# Substitutions in a minibinder against Escherichia coli YtfJ

A helix-borne phenylalanine marks the site on YtfJ, an uncharacterized Escherichia coli protein, where a 75-residue helical minibinder is modelled. The structures and all effects on binding are computed predictions, presumably reasonable but never measured.

Target sequence: HQFETGQRVPPIGITDRGELVLDKDQFSYKTWNSAQLVGKVRVLQHIAGRTSAKEKNATLIEAIKSAKLPHDRYQTTTIVNTDDAIPGSGMFVRSSLESNKKLYPWSQFIVDSNGVALGAWQLDEESSAVVVLDKDGRVQWAKDGALTPEEVQQVMDLLQKLLK

Starting binder: SEEELEKLSERILDQRDFAFSFYFDAAEKNPEKLRGAKEVYERYRKLLEENKGDIPKMMRIFKEGTDEVKEILAR

This is the structural model for those sequences.
């Protein structure tokens, strides 16, 4: 991967489809770029559009949900790569993200239909990447792959430190 | 070829499983909705398995399962 501690992520813009937005029960997509990764402490996740990629770091996501981090100072951002979707299946994946967004409206989803983040950040084709960002959008911790239980604890400790 | 159809069938099954993992997340705080979503998942999984190789039909089955689970979650 191309993440360097103390730096912002390499700059990218995602227009197809961009950020999933929910406003008054209406879903839409908005152009998104990595400059928007400021203002909150953040876990940035990138997942390939494969079941195995989503499952690789489920333990971390559950730990974050259980920690009930303050929504005004923390956000999870998930980039879902749909570039390898079967023709016509991408809309079903997007519908599932919409359902998830309803339950967790403070969470951010970015749909990347062209593999822009995968290419720019040199991620694994079946990636499940995790990046911890401070409120200035600077990388504090990064891995492309499944976190060990010790790494999950390291990330959780770091999030608490950054949120103080 | 038959190999290509089988490979594409397995990709459809995985894409469906990927989407449903988010539906399960969306239902996780409501046991009734989660149970319903799991029932839809299993029923349409069986239909997909029975129609491996028939790509247009598998895509229609995928759509029907998606429509049904969305109805359950909207209750």
């Amino acid at each position: 991967h191309q993440f360097e501690t103390g730096q912002r992520v390499p700059p990218i813009g995602i227009t197809d489809r961009g950020e999933l937005v929910l406003d008054k029960d209406q879903f839409s997509y908005k152009t998104w770029n990595s400059a928007q990764l400021v203002g909150k402490v953040r876990v940035l996740q990138h997942i390939a559009g494969r079941t195995s990629a989503k499952e690789k770091n489920a333990t971390l996501i559950e730990a974050i949900k259980s920690a009930k981090l303050p929504h005004d100072r923390y956000q999870t951002t998930t980039i879902v790569n749909t570039d390898d979707a079967i023709p016509g299946s991408g809309m079903f994946v997007r519908s599932s993200l919409e359902s998830n967004k309803k339950l967790y409206p403070w969470s951010q989803f970015i749909v990347d239909s062209n593999g822009v983040a995968l290419g720019a950040w040199q991620l694994d084709e079946e990636s499940s990447a995790v990046v911890v960002l401070d409120k200035d959008g600077r990388v504090q911790w990064a891995k492309d792959g499944a976190l060990t239980p010790e790494e999950v604890q390291q990330v959780m400790d770091l999030l608490q430190k950054l949120l103080k | 070829s038959e190999e290509e159809l089988e490979k594409l069938s397995e990709r459809i099954l995985d894409q469906r499983d990927f989407a449903f993992s988010f539906y399960f997340d969306a239902a996780e705080k409501n046991p009734e909705k989660l149970r319903g979503a799991k029932e839809v998942y299993e029923r349409y999984r069986k239909l997909l398995e029975e129609n491996k190789g028939d790509i247009p039909k598998m895509m229609r089955i995928f759509k029907e399962g998606t429509d049904e689970v969305k109805e359950i979650l909207a209750r």

Each step modifies the current lead, initially the starting binder. Substituted residues belong to the binder, and their contact partners to the target.

## Step 1: Glutamate in place of Lys7, tryptophan in place of Phe22, methionine in place of Phe62

On binder helix 1, Lys7 has no stable partner, while Phe22 contacts target Lys54, Ser96, Leu97 and Phe109. On helix 3, Phe62 meets Phe92. Predicted binding shows little movement, and the current lead stays. Trp22 additionally reaches Ile47 and Asn100, Met62 keeps Phe92, and Glu7 remains unengaged.

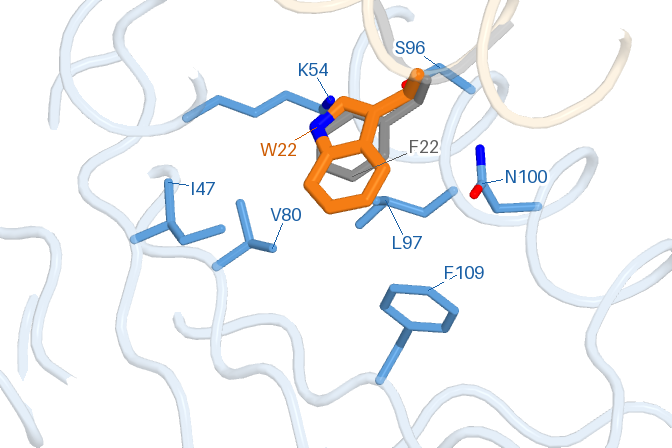
Tryptophan (orange) in place of Phe22 (gray), with target residues including Ile47, Asn100 and Phe109 in blue. The close-ups each come from a single predicted structure, whose polar contacts are dashed; only those that persist from model to model count as bonds in the text.

## Step 2: Threonine in place of Gln15, glutamine in place of Leu73

Gln15, on helix 1, hydrogen-bonds to target Ser89 and the Gly49 backbone; Leu73, on helix 3, grazes Ser99. The variant is predicted to bind about as well as the current lead and is not kept. Thr15 loses those bonds, perhaps offset by new packing from binder Phe18 and Ala19. Gln73 stays peripheral.

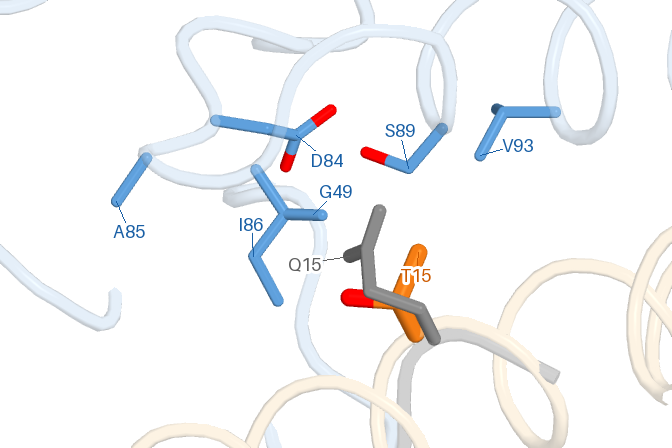
Threonine in place of Gln15, near target Gly49 and Ser89.

## Step 3: Methionine in place of Thr66

Thr66, on helix 3, rests against target Phe92. Modelled affinity goes down, and the substitution is dropped. Met66 still meets Phe92, but binder Ala19 and Tyr23 lose their hydrogen bonds to Ser96, suggesting that the longer side chain crowds helix 1.

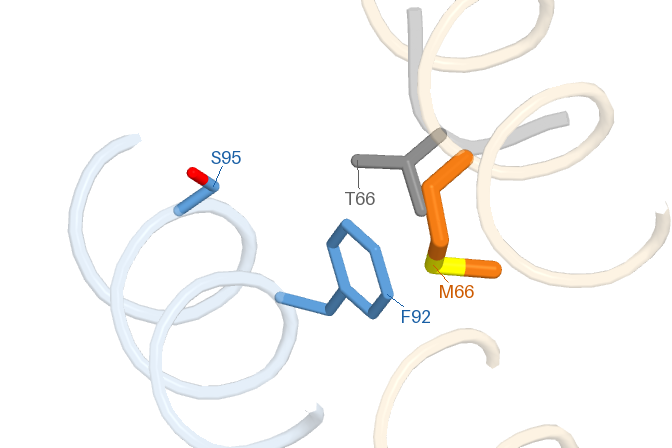
Methionine in place of Thr66, beside target Phe92 and Ser95.

## Step 4: Glutamine in place of Ala19, threonine in place of Tyr23 and Met59

The Ala19 backbone bonds to target Ser96, Tyr23 covers Ser95, Ser96 and Ser99, and Met59 on helix 3 contacts Ser89 and Phe92. The combination is predicted to strongly disfavor complex formation and is discarded. Gln19 reaches Phe92, but Thr23 offers only a hydrogen bond to Ser96 and Thr59 disengages. Lost packing is a plausible cause.

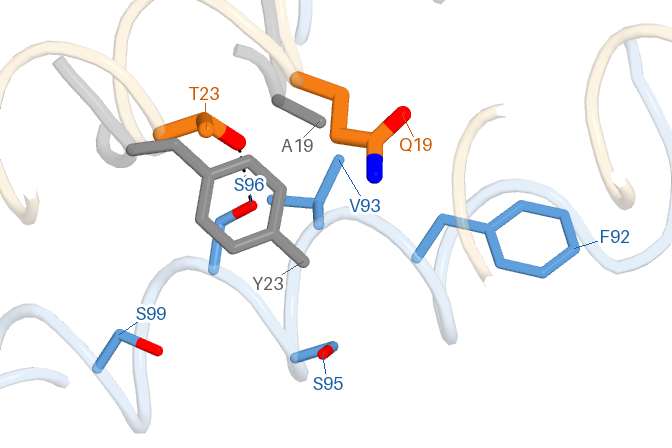
Threonine in place of Tyr23 and glutamine in place of Ala19, near target Phe92 and Ser96.

## Step 5: Threonine in place of Asp14

Asp14, on helix 1, hydrogen-bonds to the side chain and backbone of target Thr51. The change is computed to be roughly neutral and is not retained. Thr14 gives up those bonds, while binder Arg11 gains a salt bridge to Asp83 that may compensate.

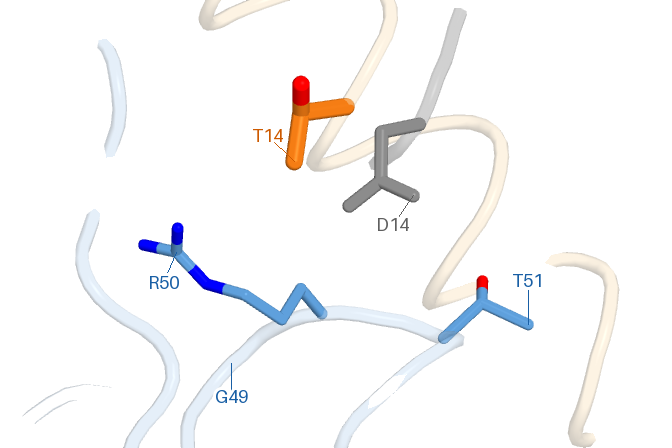
Threonine in place of Asp14, beside target Gly49, Arg50 and Thr51.

## Step 6: Lysine in place of Arg11, glutamate in place of Asp25

On helix 1, Arg11 contacts target Ile86 and the Asp84 backbone, and Asp25 pairs with Lys54. The complex is expected to form about as readily, so the current lead stands. The longer Glu25 also reaches Lys65 and Asn100, whereas Lys11 loses the Asp84 hydrogen bond. These effects may cancel.

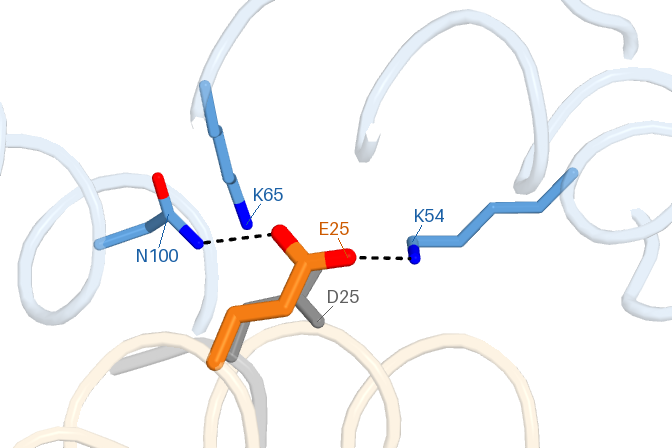
Glutamate in place of Asp25, with target Lys54, Lys65 and Asn100.

## Step 7: Glutamine in place of Asp17, methionine in place of Asp25

Asp17 skims target Thr51, and Asp25 forms the Lys54 salt bridge. Predicted binding is essentially level, and neither substitution is kept. Met25 cannot pair with a charge, but Gln17 settles against Thr51 and binder Ser21 bonds to Lys54, possibly covering the loss.

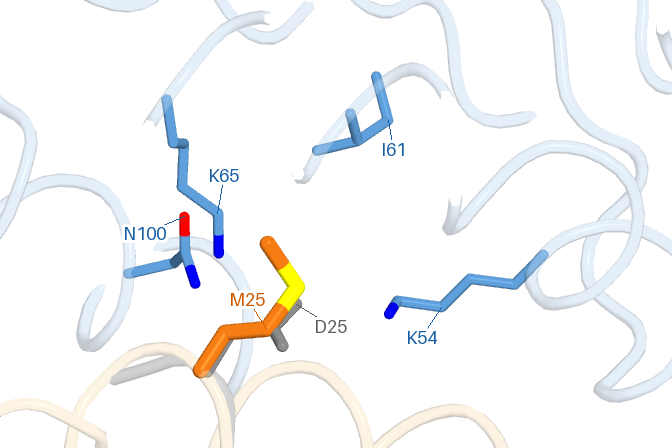
Methionine in place of Asp25, near target Lys54, Ile61 and Lys65.

## Step 8: Glutamine in place of Asp14

Asp14 holds target Thr51 through hydrogen bonds. The variant is predicted to be a worse binder than the current lead and is set aside. Gln14 turns to Arg50, and binder Gln15 loses its Gly49 bond. Because threonine gives up Thr51 without penalty, that loss alone does not explain the result.

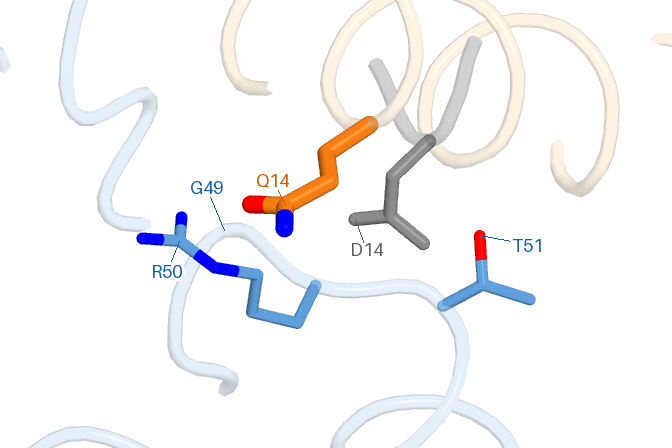
Glutamine in place of Asp14, beside target Arg50 and Thr51.

## Step 9: Aspartate in place of Lys63

Lys63, on helix 3, lies against target Phe92. Computed affinity dips slightly, and lysine stays. Asp63 keeps the contact, though a short carboxylate probably suits an aromatic neighbor less well, and binder Lys70 leaves Ser95.

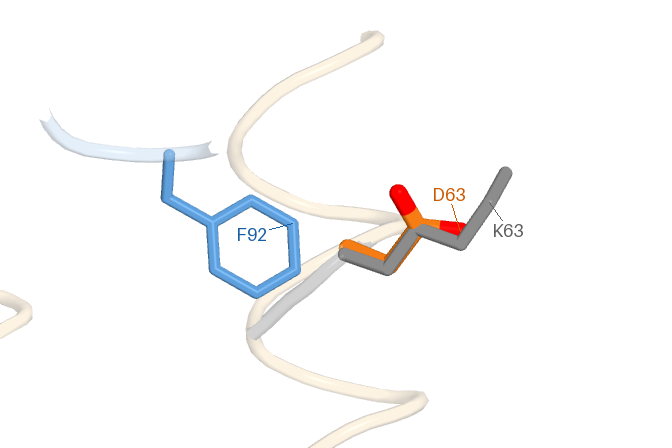
Aspartate in place of Lys63, beside target Phe92.

## Step 10: Tryptophan in place of Phe22

Phe22 sits among target Lys54, Ser96, Leu97 and Phe109. On its own, the substitution is predicted to slightly favor complex formation, and the variant becomes the current lead. Trp22 adds packing with Ile47 and Asn100 and bonds to Asn100 through its backbone. The larger ring probably fills the pocket better, a benefit the accompanying substitutions may mask in step 1.

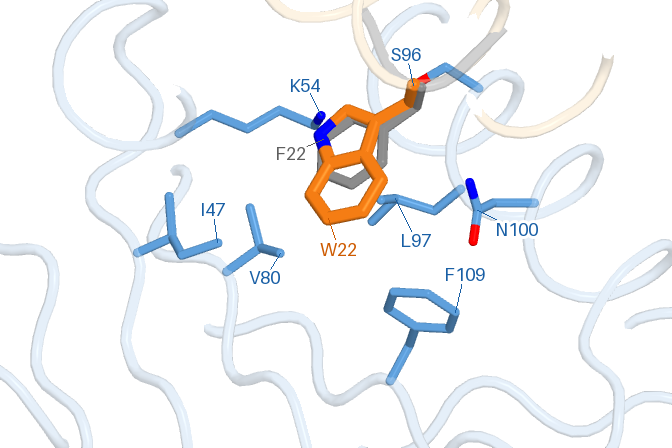
Tryptophan in place of Phe22, among target Ile47, Leu97, Asn100 and Phe109.

## Step 11: Lysine in place of Arg11, tryptophan in place of Lys63, threonine in place of Leu73

Arg11 now forms a salt bridge with target Asp84, Lys63 contacts Phe92, and Leu73 brushes Ser99. The prediction is a much worse binder, which is discarded. Lys11 switches to Asp83, Trp63 moves to Gly88 and Met91, and Thr73 remains marginal. Binder Trp22 loses Phe109, so the helices may sit less snugly.

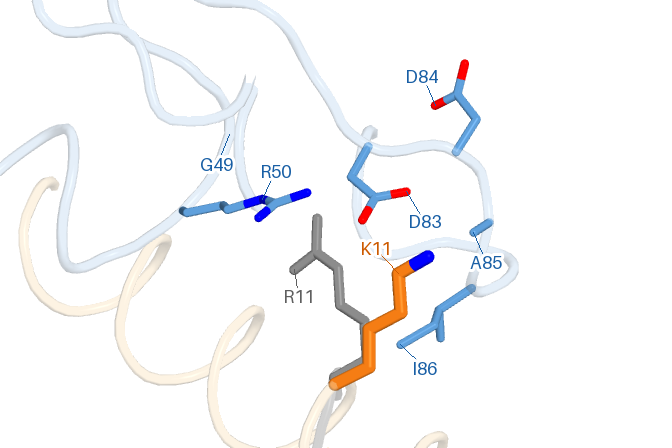
Lysine in place of Arg11, near target Asp83, Asp84 and Ile86.

## Step 12: Leucine in place of Ile12, tyrosine in place of Asp14 and Thr66

Ile12 touches target Ile86, Asp14 bonds to Thr51, and Thr66 meets Phe92. The complex is expected to form less readily, leaving the current lead in place. Leu12 keeps Ile86 and Tyr66 adds Ser95, but Tyr14 retains only Arg50. Larger residues at 14 and 66 are each unfavorable in earlier steps, so either tyrosine could contribute.

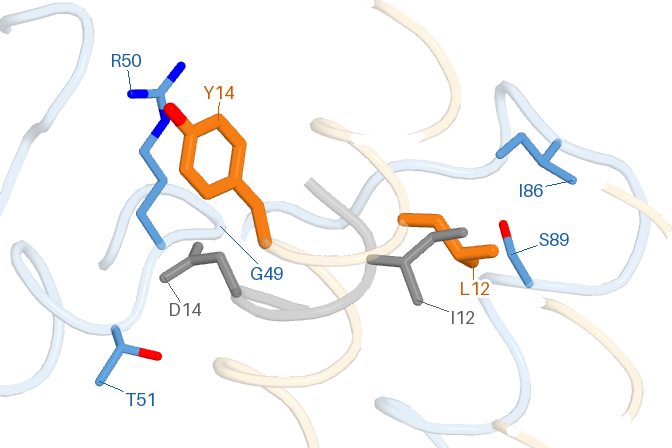
Tyrosine in place of Asp14 and leucine in place of Ile12, near target Thr51 and Ile86.

## Step 13: Threonine in place of Ala19, glutamate in place of Asp25

Ala19 only grazes target Phe92, Val93 and Ser96, while Asp25 pairs with Lys54. Predicted binding moves upward, and both substitutions join the current lead. Thr19 packs against the residues alanine grazed, and Glu25 bridges Lys54 and Lys65 and hydrogen-bonds to Asn100. Better filling and charge pairing may both help, but neither is tested alone.

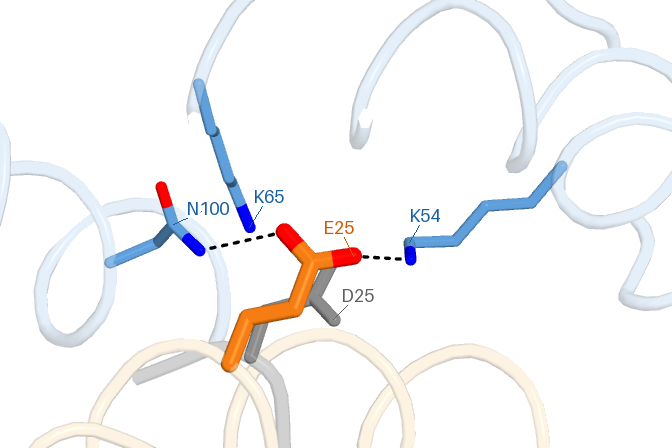
Glutamate in place of Asp25, among target Lys54, Lys65 and Asn100.

## Step 14: Isoleucine in place of Lys63, threonine in place of Lys70

These helix 3 lysines lie against target Phe92 and Ser95, respectively. The variant is modelled as a worse binder than the current lead and is dropped. Ile63 keeps Phe92, but the shorter Thr70 scarcely reaches Ser95, which may loosen this edge.

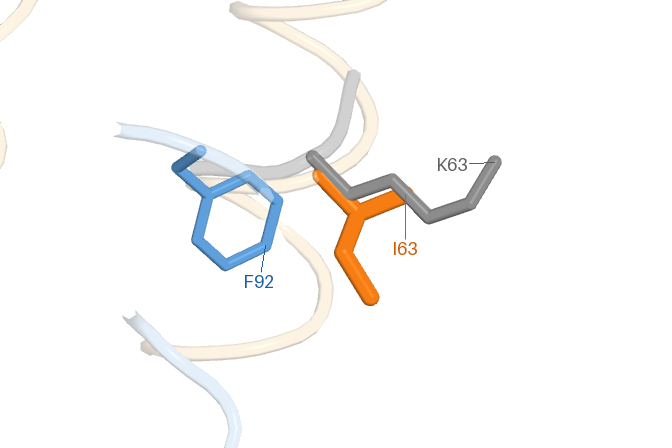
Isoleucine in place of Lys63, beside target Phe92.

## Step 15: Phenylalanine in place of Tyr23, glycine in place of Lys63, valine in place of Thr66

Tyr23 covers target Ser95, Ser96 and Ser99 and bonds to the Ser96 backbone; Lys63 and Thr66 flank Phe92. Predicted affinity goes up, and all three substitutions are carried forward. Phe23 preserves the packing without the bond, Val66 meets Phe92, and Gly63 nearly withdraws. A compact, less polar surface may suit Phe92, although individual contributions are unresolved.

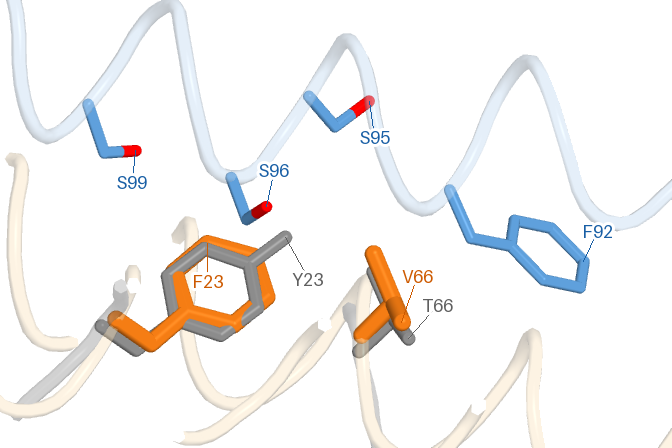
Phenylalanine in place of Tyr23 and valine in place of Thr66, near target Phe92, Ser95 and Ser96.

## Step 16: Methionine in place of Ile12

Ile12, on helix 1, rests on Ile86 in a target loop. The substitution is predicted to leave complex formation largely unaffected and is not adopted. Met12 makes the same contact, suggesting that either hydrophobic shape serves.

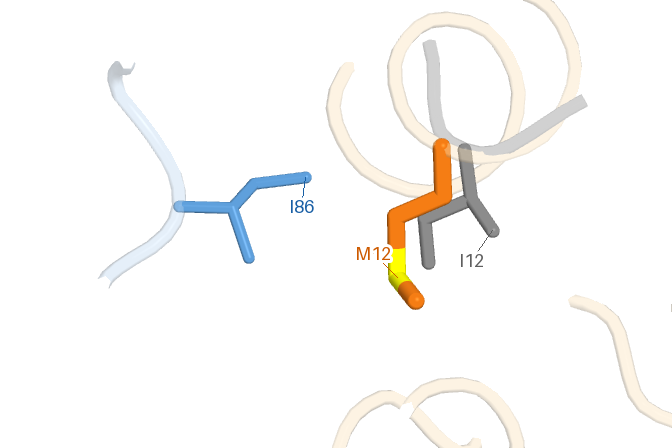
Methionine in place of Ile12, beside target Ile86.

## Step 17: Serine in place of Asp14, methionine in place of Ala26

Asp14 bonds to target Thr51, and Ala26, late in helix 1, sits against Ser99 and Asn100. The computed result is a far worse binder, which is rejected. Ser14 loses Thr51, Met26 trades Asn100 for Leu103, and binder Arg11 and Gln15 lose bonds to the target backbone. Together, the substitutions may displace helix 1.

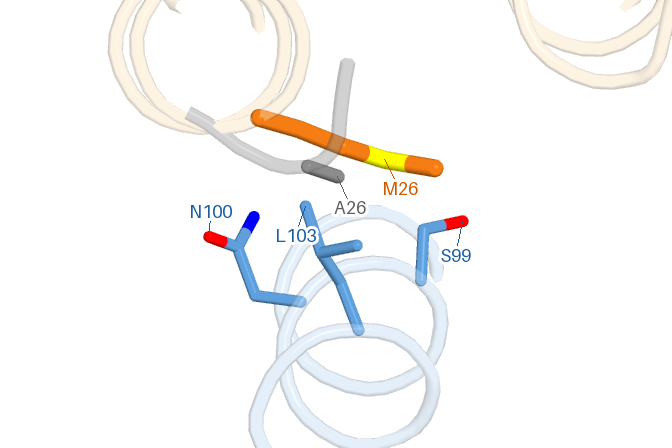
Methionine in place of Ala26, near target Ser99, Asn100 and Leu103.

## Step 18: Threonine in place of Gln15, serine in place of Phe23, methionine in place of Phe62

Gln15 bonds to target Gly49 and Ser89, Phe23 spans Ser95, Ser96 and Ser99, and Phe62 meets Phe92. The complex is expected to form less readily, and the current lead stands. Thr15 loses its bonds, Ser23 only hydrogen-bonds to Ser96, and Met62 keeps Phe92. Since Thr15 and Met62 each appear in neutral variants, the missing ring at 23 is the likeliest cause.

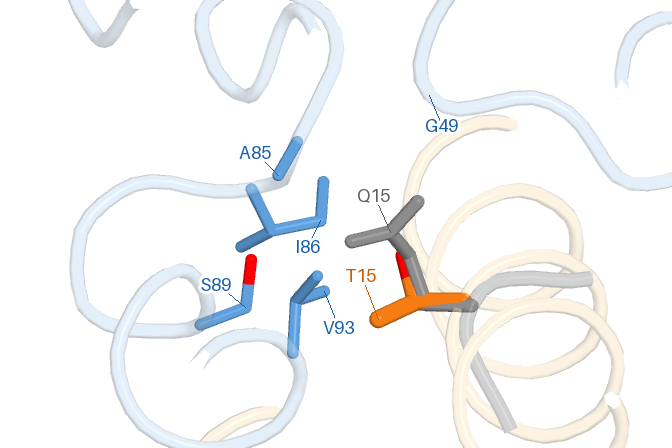
Threonine in place of Gln15, near target Gly49, Ile86 and Ser89.

## The final design and the target's preferences

The best design comes from step 15 and is predicted to bind far better than the starting binder. Its substituted residues are Thr19, Trp22, Phe23, Glu25, Gly63 and Val66.

Final binder: SEEELEKLSERILDQRDFTFSWFFEAAEKNPEKLRGAKEVYERYRKLLEENKGDIPKMMRIFGEGVDEVKEILAR

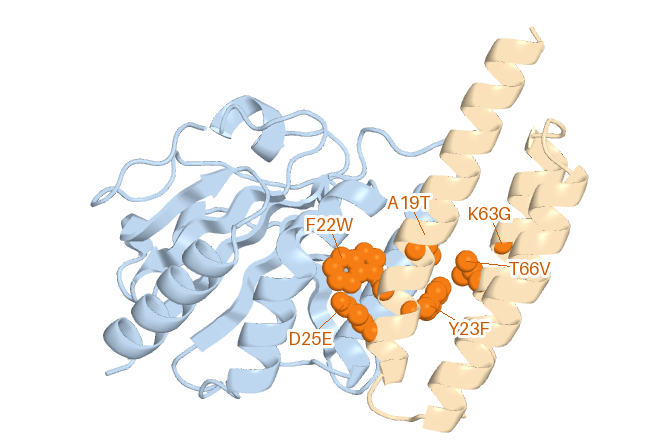
The final complex, with the target pale blue, the binder pale orange and the substituted side chains as orange spheres.

The predictions favor an aromatic core on binder helix 1. Phe18, never varied, sits among target Ile47, Val80 and Val93. Tryptophan suits position 22, against Leu97 and Phe109, and a ring at 23 covers the target's serines. Around this core, the favored binder has threonine at 19, a hydrophobic residue at 12 against Ile86, Arg11 paired with Asp84, Asp14 bonded to Thr51, and glutamate at 25 between Lys54 and Lys65. On helix 3, nonpolar Phe62 and Val66 meet target Phe92, with Met59 packing nearby and Lys70 reaching Ser95.

The predictions disfavor larger side chains at binder positions 14 and 66 and, mildly, aspartate at 63. Evidence from combined substitutions also argues, less firmly, against small polar residues at 23, bulk at 26 or 63, and shorter side chains at 59 or 70.